Biochemist: How does a binder grip a surface that mixes aromatic rings with polar side chains and exposed backbone? That is the problem posed by this site on the Hypervirulence associated protein TUDOR domain-containing protein from Actinomycetota.

The target sequence is: MSGPFRQGDEVAWNHAQGESTGRVKQIHKERIEFEGQAFNGSEDDPVYIVESDDTGARAAHKQGALRRVGD

The starting minibinder is: SRRYLRNPDLRRLMRMIERLERRIERHPHDYERIRRMFARIRREFERVLRRRGLRRYMPNLERIMRHAARGWALQSVAELLENLVERVDRENQ

Predicted complex (target, then binder):
């Protein structure tokens, strides 16, 4: 079962070049803008800012795009 | 989100994005096919924006594709493409 996640949780996601892992840095249960994109977070479907272990780049993802790693 | 769009080009784009979403859901590791589907959607989106006099949205599309290249989740990129289609439709009613 995916989520809910907490700050510091290790997560994984699929992207166009493969799979990445990273850590949850921020959790937003409200509407935010991140890198020019609007995301509508809510209590039941938060927006997570994650930082890639591979590149250090940050991205915003909804709960359904992430999987828990190392369970 | 609204499935029926008045503009037939936007309806076609939405169907292509929905097809991509189903591929991601069912075969998330099929990276070659998924990359080809993203590329096809990008080309069709660009064509529609140019043909319909909507080039002002080109930077929005370019930003989304940069997120894809920078490793954002497939599901997130597909959702952003849907949102852009809906925005273009809404703002040009």
């Amino acid at each position: 079962m995916s989520g809910p996640f907490r700050q510091g949780d290790e997560v994984a996601w699929n992207h166009a070049q493969g799979e990445s892992t990273g850590r949850v840095k921020q959790i937003h249960k409200e509407r935010i803008e991140f890198e020019g994109q609007a995301f509508n977070g809510s209590e039941d479907d938060p927006v997570y800012i994650v930082e890639s272990d591979d590149t250090g780049a940050r991205a915003a993802h909804k709960q359904g795009a992430l999987r828990r790693v190392g369970d | 989100s609204r499935r029926y769009l008045r503009n037939p080009d936007l309806r076609r784009l939405m169907r292509m994005i929905e097809r991509l979403e189903r591929r991601i859901e069912r075969h998330p590791h099929d990276y070659e096919r998924i990359r080809r589907m993203f590329a096809r959607i990008r080309r069709e989106f660009e064509r529609v924006l140019r043909r319909r006099g909507l080039r002002r949205y080109m930077p929005n599309l370019e930003r989304i594709m940069r997120h894809a290249a920078r490793g954002w989740a497939l599901q997130s990129v597909a959702e952003l493409l849907e949102n852009l289609v809906e925005r273009v439709d809404r703002e040009n009613q």

Structural biologist: Rings generally want nonpolar cover, while polar groups need hydrogen-bond partners once water is displaced. The structures and binding outcomes here are all computed predictions, not measurements.

Biochemist: What does L74S do, at the start of the binder's fourth helix?

Structural biologist: The mutant is predicted to bind more tightly, and it becomes the best design so far. Leucine lies against target N14, H15 and A16. Serine gives up that packing, keeps the backbone-to-backbone hydrogen bond with N14 and adds a bond to the A16 backbone, which probably repays the loss.

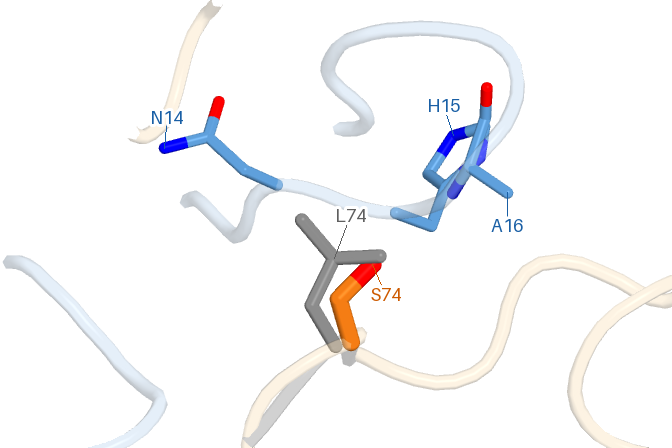
L74S beside target N14, H15 and A16, with the old side chain gray, the new one orange and target residues blue. Here and below, any dashes link polar atoms that lie close in one sampled model; the text follows the consensus of the predictions, so the two can differ.

Biochemist: How about A69L+W72F, in helix 3 and the following loop?

Structural biologist: That pair is far inferior by the score. Either residue at binder position 69 only grazes target Q17. Binder W72 spans target F34, E35, F39, A59, A60 and H61, whereas phenylalanine reaches just F34, A59 and H61. The smaller ring is a plausible cause, though the edits aren't separated.

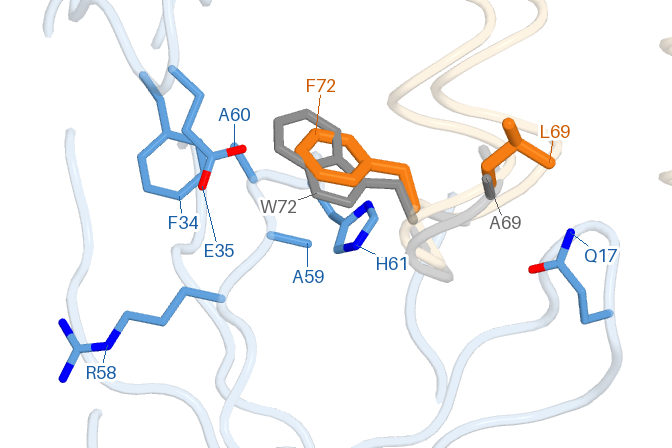
A69L+W72F with target Q17, F34, E35, A59, A60 and H61.

Biochemist: And H67E, in helix 3?

Structural biologist: It is predicted to bind much more weakly. Histidine rests against target E35 and Q37, hydrogen-bonding to Q37 and the E35 backbone. Glutamate loses those contacts and puts a negative charge near E35, so repulsion likely adds to the cost.

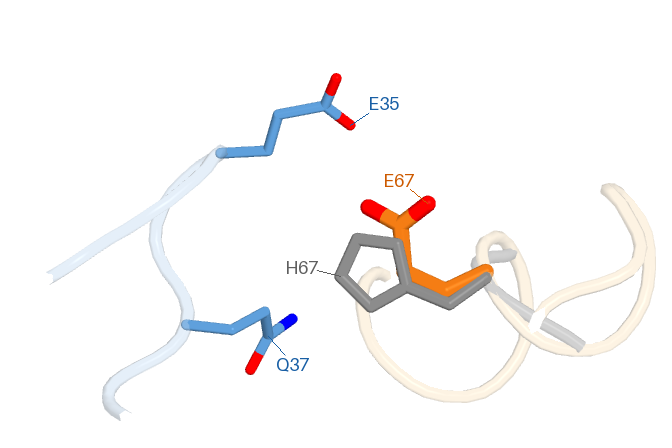
H67E with target E35 and Q37.

Biochemist: What happens with A73L, in the binder's loop?

Structural biologist: By the score, it is far inferior. Alanine's methyl group nestles against target W13 and H61. The leucine mutant cannot be placed reliably on the target, so crowding against those rings is only an inference.

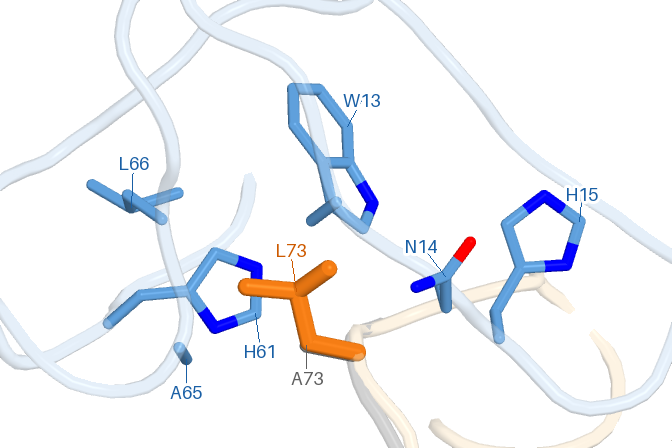
A73L laid onto the earlier design's pose, with target W13, N14, H15, H61 and A65.

Biochemist: What about W72S, next door?

Structural biologist: Much weaker binding is predicted. Tryptophan's broad contact with the patch around target F34 and F39 disappears, and serine merely brushes W13, N14, H15, A59 and H61. Binder R63 and H67 pick up contacts, but these apparently cannot replace a large aromatic surface.

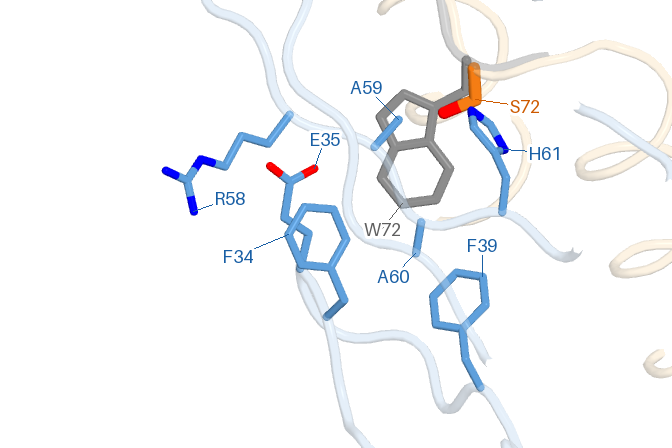
W72S with target F34, E35, F39, A59, A60 and H61.

Biochemist: How does A73N fare?

Structural biologist: It is far inferior by the score. Asparagine still meets target W13 and H61, reaches A65, and gains hydrogen bonds with N14 and H61. However, binder R35 loses its hold on target A16, and binder W72 comes away from H61. As with leucine, extra bulk here may disturb the surrounding fit.

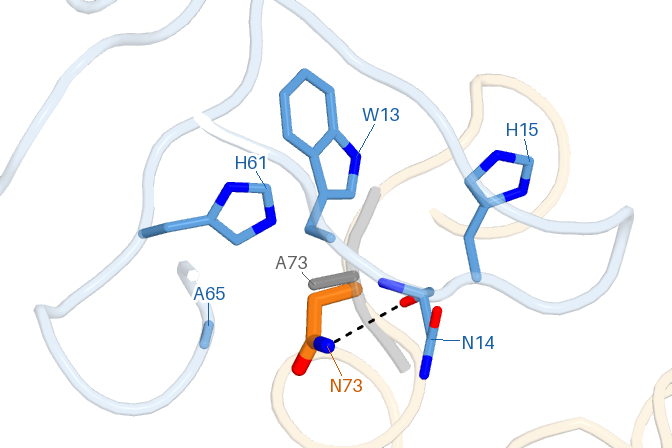
A73N with target W13, N14, H15, H61 and A65.

Biochemist: Back in helix 3, what does R63Y do?

Structural biologist: This mutant is expected to bind far more weakly. Arginine leans on target G36. Tyrosine covers E35, G36 and Q37 and bonds to the E35 backbone, while binder H67 loses its own bond to that backbone and its packing against Q37. The ring seems to compete with the histidine.

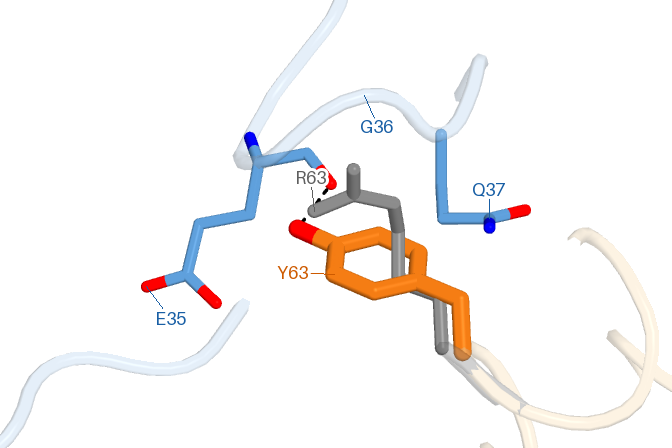
R63Y with target E35, G36 and Q37.

Biochemist: And G71L, in the loop?

Structural biologist: The score makes it far inferior. Glycine's backbone hydrogen-bonds to target W13, and with leucine no dependable arrangement of the complex emerges. The loop may need glycine's small size or its unusual backbone angles.

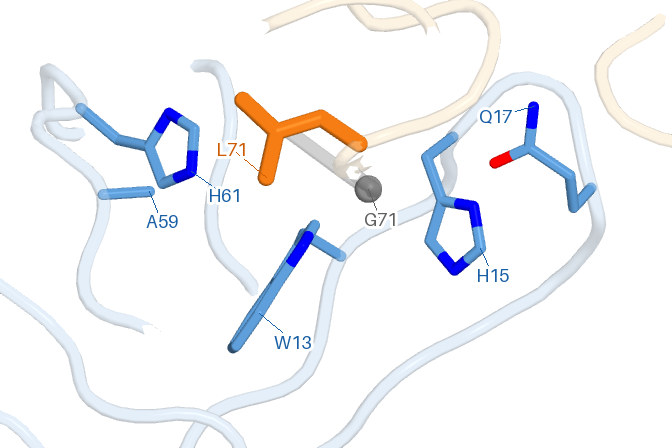
G71L laid onto the earlier design's pose, with target W13, H15, Q17, A59 and H61.

Biochemist: What does R63F give?

Structural biologist: Predicted binding is much weaker. Phenylalanine trades arginine's contact with target G36 for E35 and Q37, and binder H67 suffers the same losses as with tyrosine. That implicates the ring itself, with or without a hydroxyl.

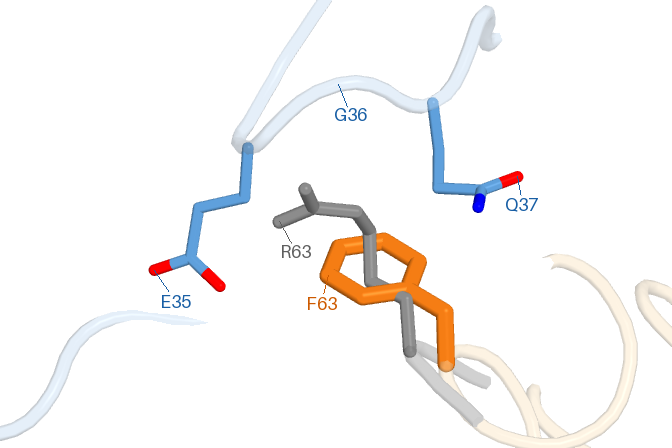
R63F with target E35, G36 and Q37.

Biochemist: What about R35F+W72R, in helix 2 and the loop?

Structural biologist: Together they are far inferior by the score. Binder R35 normally touches target A16 and bonds to its backbone, while binder W72 covers the F34 and F39 patch. The mutant's placement is too uncertain to read contacts from. Losing a hydrogen-bond donor or putting charge on a largely nonpolar patch could each be responsible.

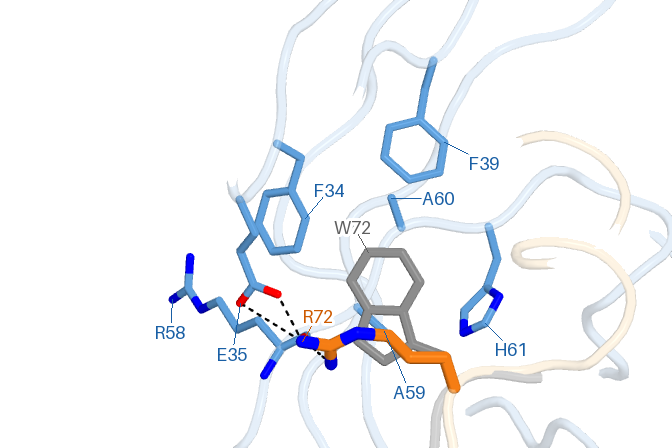
W72R with target F34, E35, F39, R58, A59 and H61.

Biochemist: How does S76T do, in helix 4?

Structural biologist: It is predicted to bind more tightly, and joins L74S in the best design so far. Threonine keeps serine's hydrogen bond to target H61 and adds packing against F39 and H61. Its extra methyl probably covers the rings while the hydroxyl stays in use.

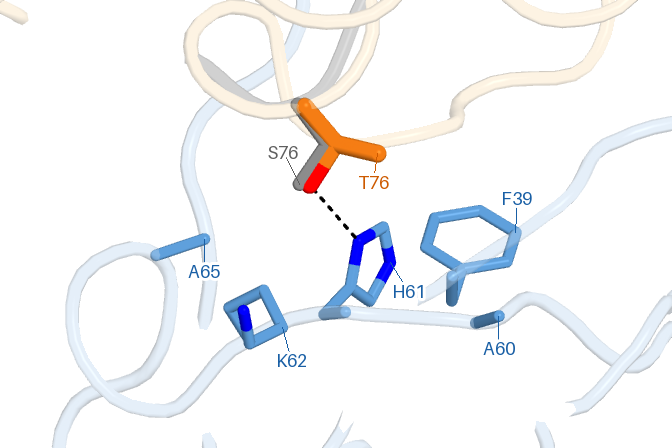
S76T with target F39, A60, H61, K62 and A65.

Biochemist: And A68F+L80Q, in helices 3 and 4?

Structural biologist: That mutant is inferior by the score. Binder A68 just skims target Q17, whereas F68 settles against A16. Binder L80 contacts target Q37 and F39, but glutamine retains only Q37. Binder H67 also loses its hydrogen bonds to E35 and Q37. This pair alone cannot tell us which edit matters.

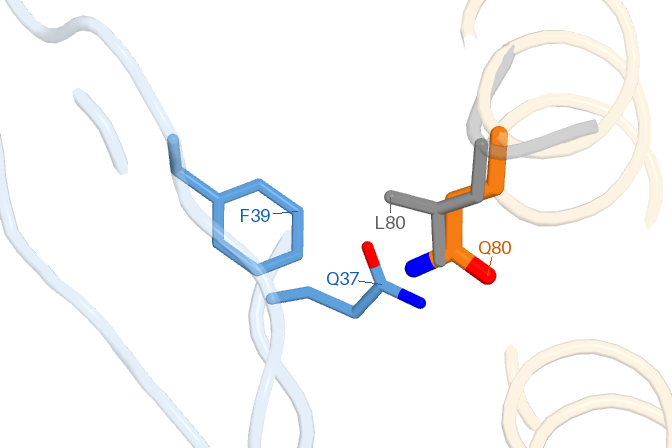
L80Q with target Q37 and F39.

Biochemist: What does A68F do by itself?

Structural biologist: The score is essentially unchanged, so the edit isn't kept. The ring gains target A16, but binder Y31 and S74 lose their contacts with that residue, perhaps an even exchange. This points to L80Q as the liability in the previous pair, plausibly through leaving target F39 less covered.

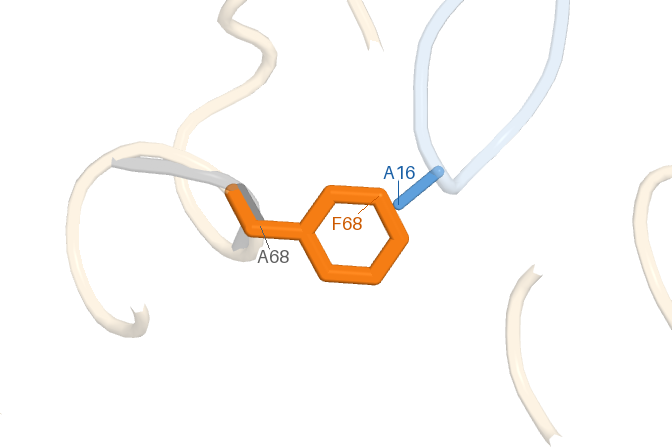
A68F with target A16.

Biochemist: And A68F+S74F?

Structural biologist: The combination is superior by the score, and both edits enter the best design so far. Binder F68 again meets target A16. Binder F74 gives up serine's bond to A16, keeps the backbone pairing with N14, and spreads over N14, H15 and A16. The backbone of binder A69 also gains a bond to target Q17. Since A68F alone is neutral, S74F appears to supply the gain, at least with F68 present. A flat ring may suit this stretch better than the original leucine.

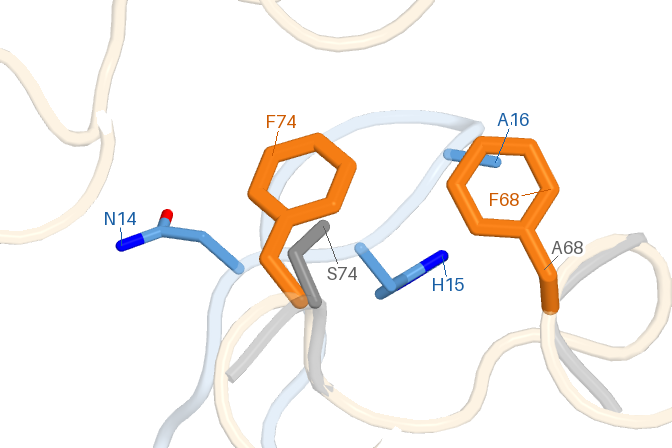
A68F+S74F with target N14, H15 and A16.

Biochemist: What comes of T76Q?

Structural biologist: Predicted binding is about the same, and threonine stays. Glutamine still lies against target F39 and H61, but hydrogen-bonds to the K62 backbone instead of H61. Either residue seems able to combine ring contact with a polar bond.

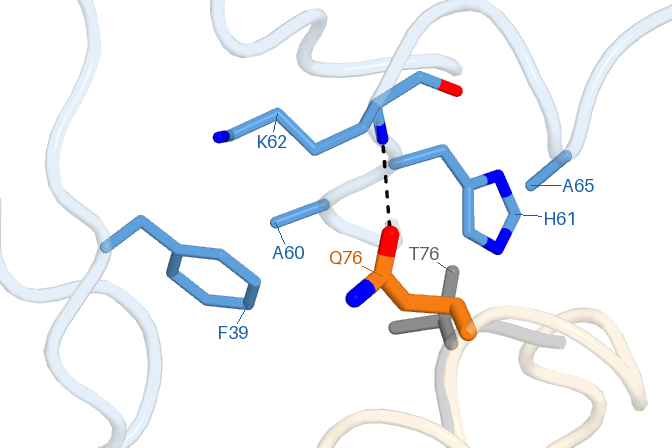
T76Q with target F39, A60, H61, K62 and A65.

Biochemist: And P28H, in the loop before helix 2?

Structural biologist: It is level by the score and isn't carried forward. Proline hardly reaches target N14, while histidine touches it and makes a hydrogen bond. The contacts don't explain why that brings no gain.

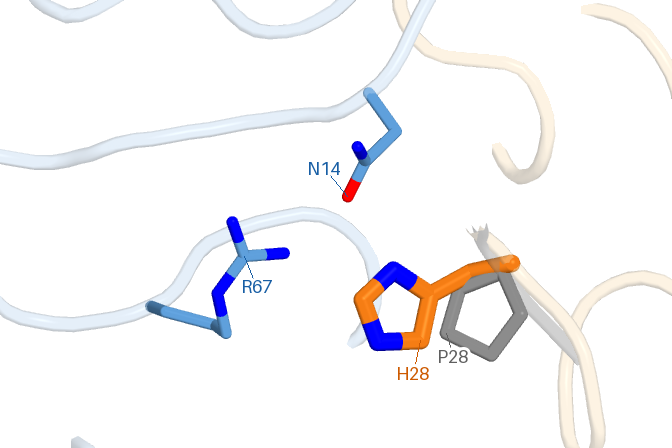
P28H with target N14 and R67.

Biochemist: Which design is best overall?

Structural biologist: The one carrying A68F+L74F+S76T relative to the start. It is far superior to the starting design by the score, and its interface is predicted with confidence.

Its sequence is: SRRYLRNPDLRRLMRMIERLERRIERHPHDYERIRRMFARIRREFERVLRRRGLRRYMPNLERIMRHFARGWAFQTVAELLENLVERVDRENQ

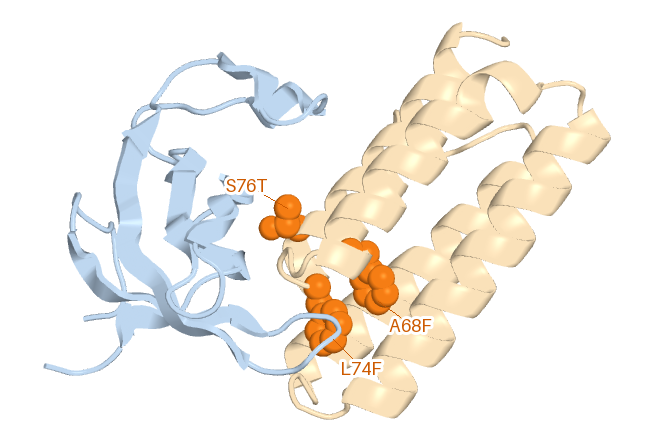
The whole final complex, with the target pale blue, the binder pale orange and the side chains changed by A68F+L74F+S76T as orange spheres.

Biochemist: So what does this target want from a binder?

Structural biologist: The predictions favor a closely fitted binder loop: glycine at 71, tryptophan at 72 over target F34 and F39, and alanine at 73 against target W13 and H61. Binder position 74 pairs its backbone with target N14 and does best as phenylalanine, alongside F68. Position 76 suits a side chain that both touches the rings and hydrogen-bonds, such as threonine or glutamine, and 80 appears to prefer leucine to glutamine. Binder H67 holds target E35 and Q37, with R63 beside it.

They disfavor larger residues at binder positions 71 and 73, smaller ones at 72, negative charge at 67 and aromatic rings at 63. Added contacts are no guarantee of tighter predicted binding, especially when they cost a neighbor its own.